Scientist: The starting design is a nanobody against a PBS lyase HEAT domain repeat-containing protein from Methanomicrobiales, possibly one domain of it.

Target: MATLDDIDTLRDDRDIDGLIRALDDTDEHVRAQAALSLGTIADPKAREPLDRMRNEDPSPSAREAAGTAYKWLVGRLQEVEVSRRPGTPPNR

Starting nanobody: QLQLQESGPGLVKPSETLSLTCTVSGGISLSLLDRWSWIRQPPGKGLEWIGHIFAAGVAFYNPSLKNRVTISVDTSKNQFSLKLSSVTAADTAVYYCARGGSSGTDFASRGQGTLVTVSS

Modelled complex:
């Protein structure tokens, strides 16, 4: 069981795999912090875990955090895709 | 250097909504991942966590209060707020805003507090 400080350290270190593992923590606050951290980093590896969490996490607040993080991540990936292939509409 | 200042009415009538604002100053911009908390201390009792909000807008609440509490954030004003509905005398307390914290009691950076009395 991780602490919120542990999650902040994982984020600062850009430890994507550690943050993804924290999405399975028993503490909803830890899961939410990990989800938001992944959303700010926006590594594509987090897309599927965040999508699953926003739909399936037992905590309403954790689902909301995952939804917010997912929107940030997908928005960032869409911006990158538009820059590489102009004319593709961004996902809003 | 971080400063937190609670503001709002000190007297609230029963059944009405308690509303407080915390203004954050002292140099650090609110990060989307910062946690901002409301806590309170009823007379003669220990500190009670009310809830917290990330600057990104995701909030968590004490389960004993969650149907009556809303916490919100306005990052453009460096402010976050508390609304507690349907108050009774049991909600009389000194209310504090704080940076960080979880559902525990470790709130190292907190404001001076503001007394809110619920009375007719």
């Amino acid at each position: 069981m991780a602490t919120l400080d542990d999650i902040d350290t994982l984020r600062d270190d850009r430890d994507i795999d550690g943050l993804i593992r924290a999405l399975d923590d028993t503490d909803e606050h830890v899961r939410a912090q990990a989800a938001l951290s992944l959303g700010t980093i926006a590594d594509p590896k987090a897309r599927e875990p965040l999508d699953r969490m926003r739909n399936e996490d037992p905590s309403p607040s954790a689902r909301e955090a995952a939804g917010t993080a997912y929107k940030w991540l997908v928005g960032r990936l869409q911006e990158v895709e538009v820059s590489r292939r102009p004319g593709t509409p961004p996902n809003r | 250097q971080l400063q937190l200042q609670e503001s709002g009415p000190g007297l609230v009538k029963p059944s009405e909504t308690l509303s407080l604002t915390c203004t954050v100053s002292g140099g650090i911009s609110l990060s989307l991942l910062d946690r901002w908390s409301w806590i309170r201390q009823p007379p003669g009792k220990g500190l009670e966590w009310i809830g917290h909000i990330f600057a990104a807008g995701v909030a968590f609440y004490n389960p004993s209060l969650k149907n009556r509490v809303t916490i919100s954030v306005d990052t453009s004003k460096n402010q976050f707020s508390l609304k507690l509905s349907s108050v009774t005398a049991a909600d009389t307390a000194v209310y504090y805003c704080a940076r960080g914290g979880s559902s525990g009691t470790d709130f190292a950076s907190r404001g001076q507090g503001t007394l809110v009395t619920v009375s007719s």

How does it sit?

Colleague: It lies across the target's helices. Numbering each chain sequentially, CDR1 places L32 against target W72, and L33 against R11, L36, S37 and T40. Its R35 touches target L4, forms a salt bridge with D8 and hydrogen-bonds to Q33. Framework W49 meets target H29.

In CDR2, F54 rests on target Q33 and L36, A56 on W72, and V58 on E64 and A65. The backbone of binder A59 hydrogen-bonds to target S61, and F60 covers target E28, H29, A32 and S61. These structures and every shift in binding are computed, with no measurement to confirm them.

Scientist: What do the binder substitutions R35L and V58Y do?

Colleague: The variant underperforms the start in silico, and has no reliable placement. Leucine cannot make arginine's polar links to target D8 and Q33, while tyrosine may crowd E64 and A65. Either could be responsible.

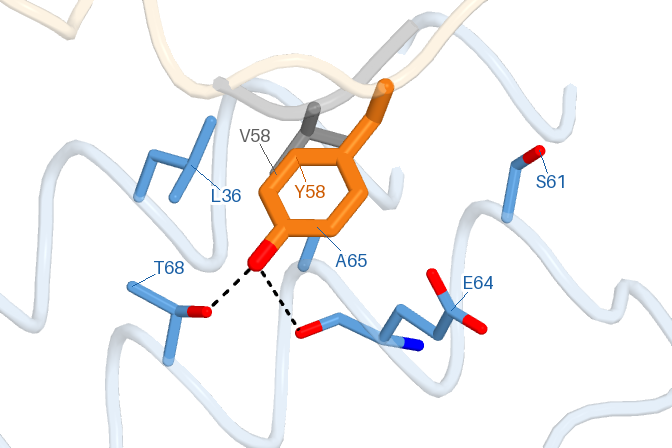
V58Y near target L36, S61, E64, A65 and T68, with the old side chain gray, the new one orange and target residues blue. These views use one predicted model apiece and draw its polar contacts as dashes; the text follows the consensus of the predictions, so the two can differ.

Scientist: How about L32M with F60K?

Colleague: The modelled interaction gets much weaker, and the binding geometry is uncertain. Lysine replaces a broad ring beside target H29 and A32 with a flexible, charged chain. That seems more disruptive than methionine beside target W72, but the effects aren't separated.

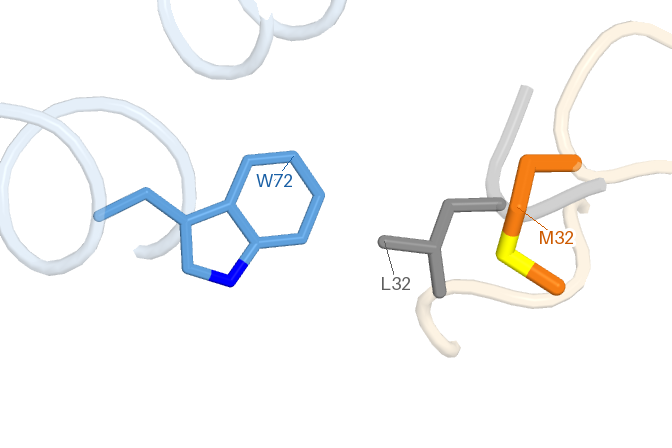
L32M beside target W72, with the variant laid onto the earlier design's pose.

Scientist: And L32Y with A59V?

Colleague: The calculation finds little difference. Tyrosine lies against target W72 as leucine does. Valine keeps the hydrogen bond to target S61, which makes sense for a bond made through the backbone. The start remains the current lead.

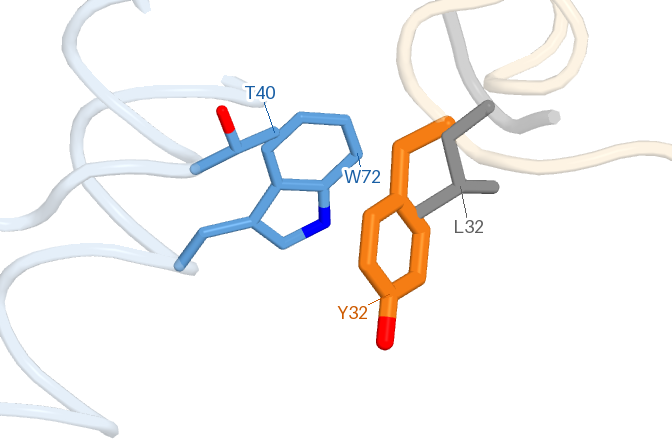
L32Y with target T40 and W72.

Scientist: What happens with F54Y and V58I in CDR2?

Colleague: This variant outperforms the start in silico by a wide margin and becomes the current lead. Tyrosine preserves the ring's contacts with target Q33 and L36 and adds a hydrogen bond to Q33. Isoleucine, one carbon larger than valine, keeps target E64 and A65 and also reaches S61. Both modestly extend an existing fit, so neither gets sole credit.

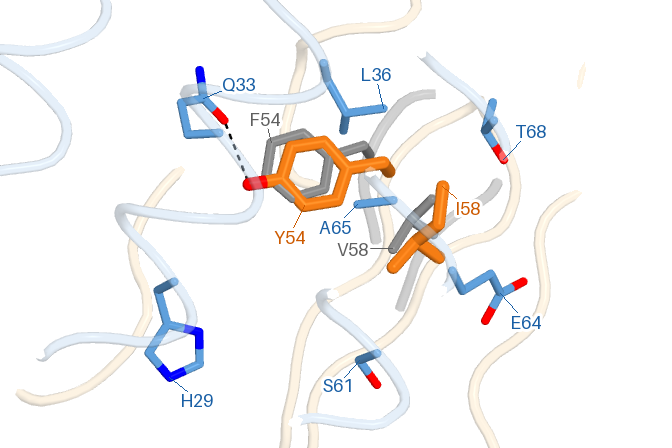
V58I and F54Y among target residues including Q33, L36, S61, E64 and A65.

Scientist: From there, what about Y54A and A59F?

Colleague: The pair is strongly disfavored by the calculation, with no dependable pose. Alanine removes both the ring and the hydroxyl that engage target Q33, a likely cost. Phenylalanine may also be too bulky beside the backbone link to target S61.

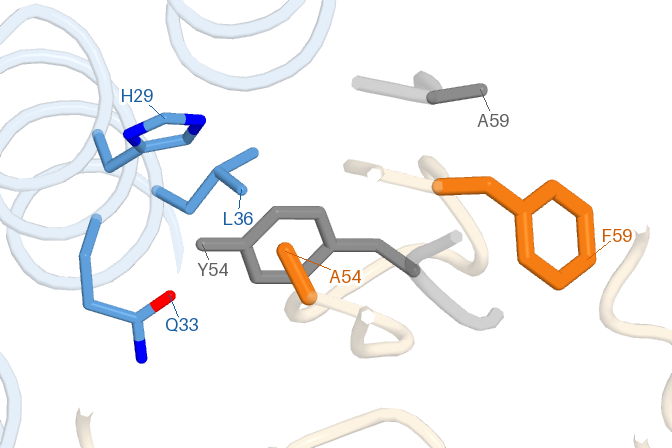
Y54A and A59F with target H29, Q33 and L36.

Scientist: How do L33T and F60N fare?

Colleague: They are computed to be highly unfavorable. No convincing complex emerges, but both substitutions put smaller, polar side chains at broad contact sites. Presumably they cover less of the target around L36 and H29.

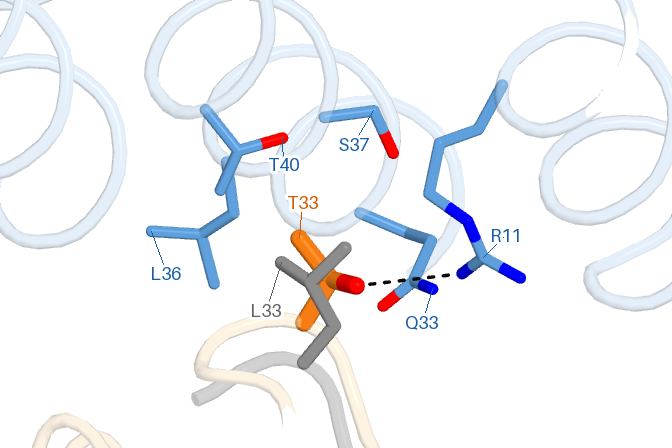
L33T with target R11, Q33, L36, S37 and T40.

Scientist: What about L30D in CDR1 and G100L in CDR3?

Colleague: The modelled interaction gets stronger, and both join Y54 and I58 in the current lead. Neither position touches the target consistently, before or after, so contacts don't explain the gain. Aspartate might suit solvent exposure, or leucine might restrict a flexible loop, but that is conjecture.

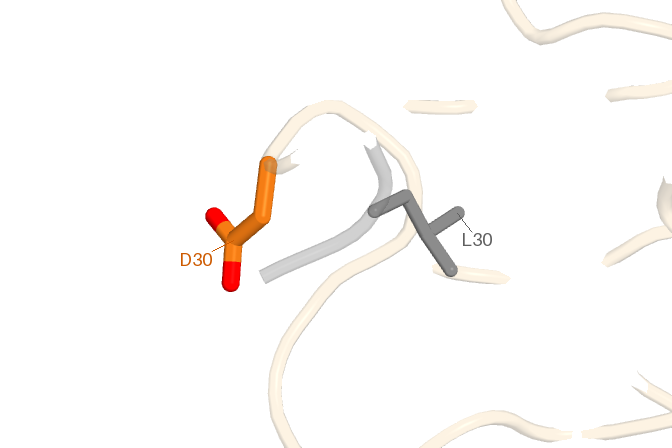
L30D, with no target residue close enough to be drawn.

Scientist: And L33H together with R35Y?

Colleague: That variant badly underperforms in silico and cannot be placed with confidence. Histidine is more polar than leucine and may fit poorly against target L36 and T40. In the current lead, binder R35 retains only its contact with target L4, so I wouldn't blame a lost salt bridge. A rigid ring may simply fit there less well.

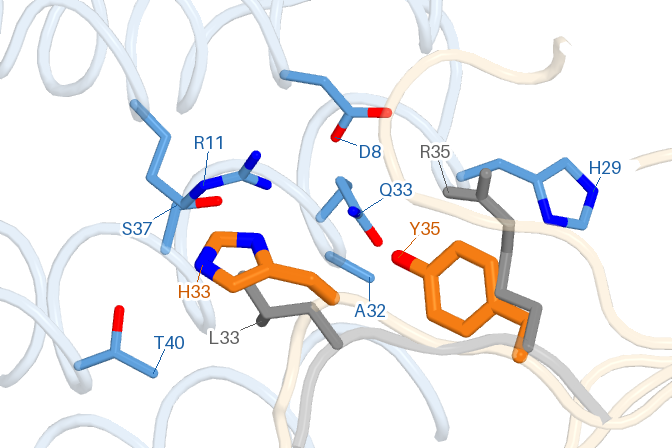
L33H and R35Y laid onto the earlier design's pose, near target residues including D8, R11, Q33 and T40.

Scientist: What comes of F60T and G104V?

Colleague: The calculation heavily disfavors them and leaves the pose unresolved. Threonine probably cannot span the target patch from E28 to S61 as phenylalanine does. Binder G104 only grazes target D5 and D8, though valine could alter the shape of CDR3.

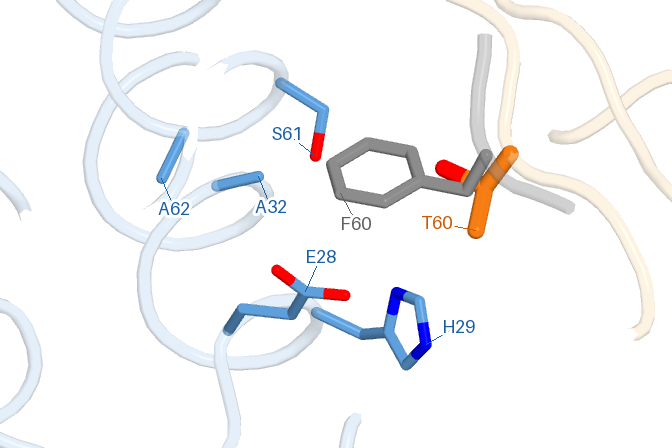
F60T with target E28, H29, A32, S61 and A62.

Scientist: How about Y54N with S102T?

Colleague: The modelled interaction becomes far weaker. Asparagine loses the hydrogen bond to target Q33 and scarcely reaches L36, suggesting that polarity cannot replace tyrosine's length and ring. Target L36 also loses contact with binder I58 while gaining one with L32. At binder position 102, serine skims target D8 and R11, and threonine only D8.

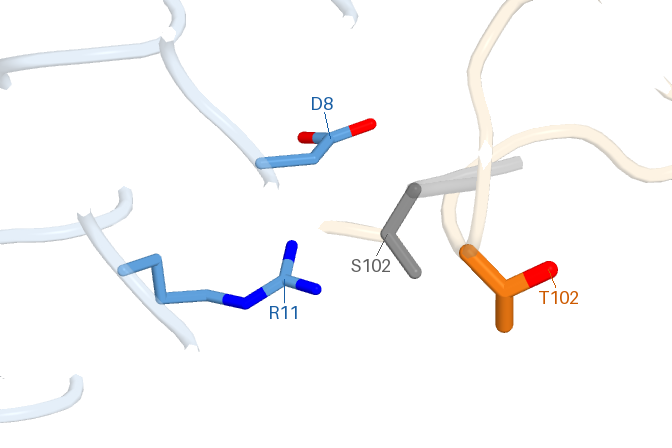
S102T beside target D8 and R11.

Scientist: And Y54R with A56S?

Colleague: This pair is computed to be very unfavorable, with no trustworthy arrangement. Arginine has reach and can hydrogen-bond, but would bring charge beside hydrophobic target L36. Serine adds polarity where alanine now just brushes target T68 and W72, and may contribute too.

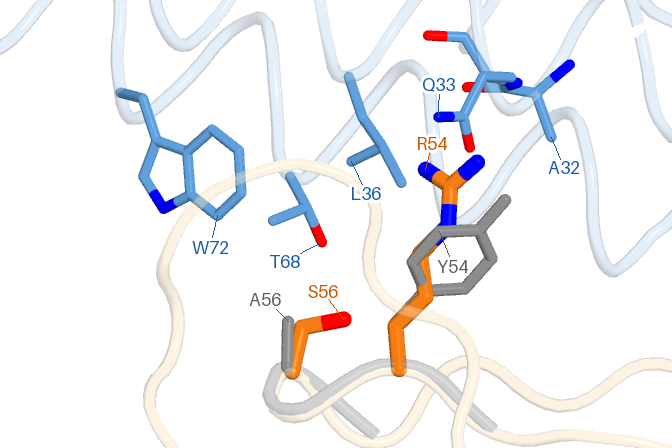
Y54R and A56S laid onto the earlier design's pose, with target A32, Q33, L36, T68 and W72.

Scientist: What do L32P and T105I do?

Colleague: They leave the modelled interaction about level, so neither is kept. Proline trades leucine's packing against target W72 for glancing contact with T40 and W72. Binder position 105 has no stable contact either way.

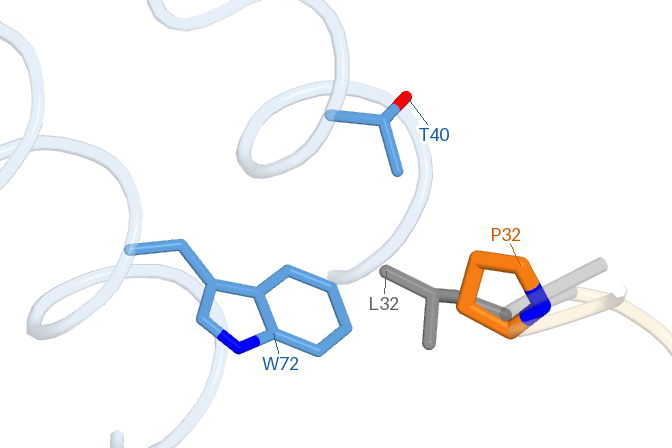
L32P near target T40 and W72.

Scientist: What if L32P comes with D106S instead?

Colleague: The variant roughly ties the current lead in silico and isn't carried forward. Proline again only brushes the target, and neither residue at binder position 106 engages it steadily. Together, the proline variants suggest that close packing at position 32 is dispensable.

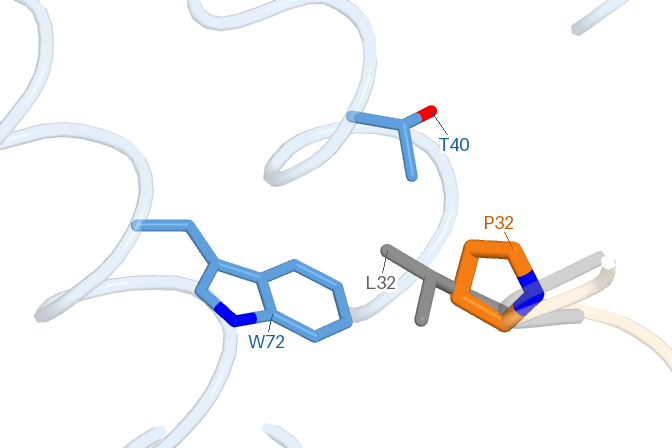
L32P shown with target T40 and W72.

Scientist: And L32Y with G104Y?

Colleague: The pair is computed to be about neutral, and the current lead stands. Binder Y32 meets target W72 and P89, but binder L33 loses target S37, and Y104 finds no lasting partner. The changes may offset one another, or each may matter little.

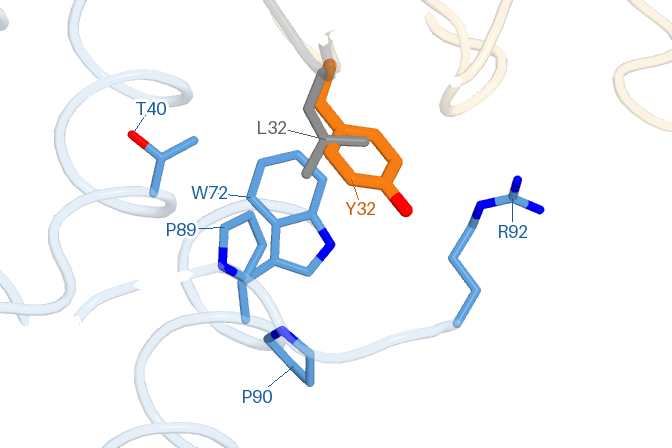
L32Y with target T40, W72, P89, P90 and R92.

Scientist: What about I58S and S102N?

Colleague: They are sharply disfavored by the calculation, and the placement is unreliable. In the current lead, I58 nestles among target L36, S61, E64, A65 and T68. Small, polar serine probably leaves that space underfilled, though S102N could share the blame.

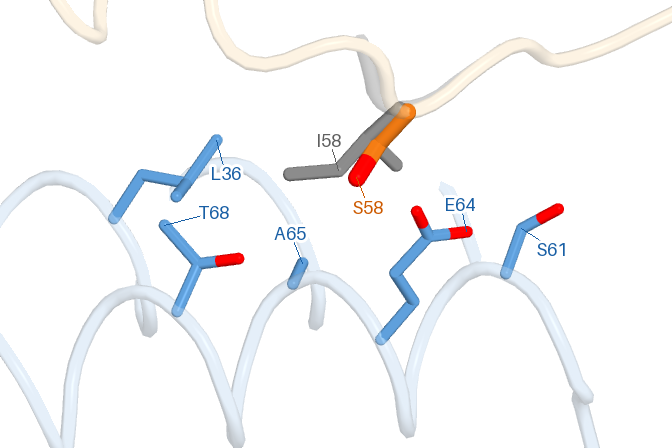
I58S laid onto the earlier design's pose, with target L36, S61, E64, A65 and T68.

Scientist: And I58M with S102N?

Colleague: It greatly underperforms the current lead in silico. Methionine keeps target L36, E64 and A65 but loses S61 and T68, hinting that isoleucine's branched shape matters. Binder N102 lightly touches target D5, D8 and R11. Since this variant and the serine one both carry it, its cost can't be separated.

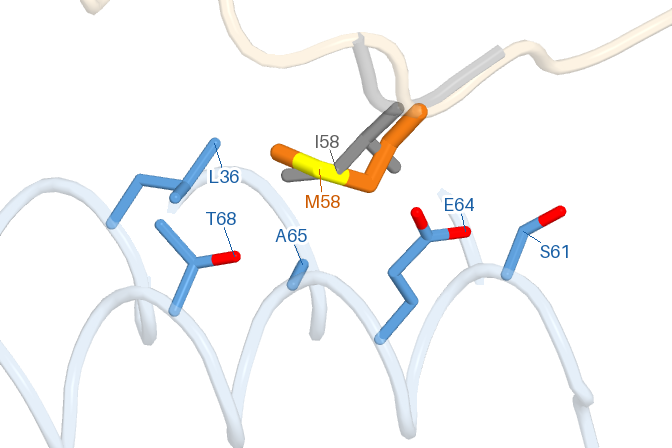
I58M with target L36, S61, E64, A65 and T68.

Scientist: Which design comes out best overall?

Colleague: The one carrying L30D, F54Y, V58I and G100L. It far outperforms the start in silico, and its interface is predicted with moderate confidence.

Its sequence: QLQLQESGPGLVKPSETLSLTCTVSGGISDSLLDRWSWIRQPPGKGLEWIGHIYAAGIAFYNPSLKNRVTISVDTSKNQFSLKLSSVTAADTAVYYCARLGSSGTDFASRGQGTLVTVSS

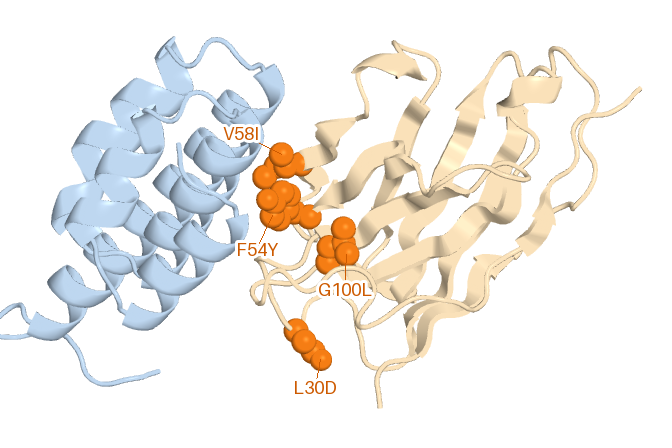
The whole final complex, target pale blue and binder pale orange, with side chains that differ from the start as orange spheres.

Scientist: So what does this target want from a binder?

Colleague: The predictions favor close nonpolar and aromatic packing on its helices, mostly from CDR2. That means tyrosine at binder position 54 to cover target L36 and hydrogen-bond to Q33, branched isoleucine at 58 near target A65, and phenylalanine at 60 over target H29 and A32. They also favor keeping binder L33 and R35, while W49 and the backbone at 59 supply further contacts. Position 32 is tolerant, and D30 with L100 is favored without steady contact.

Avoid small, polar or charged replacements at 54, 58 and 60, and polar ones at 33. Because every substitution comes paired, these preferences for individual positions remain inferences.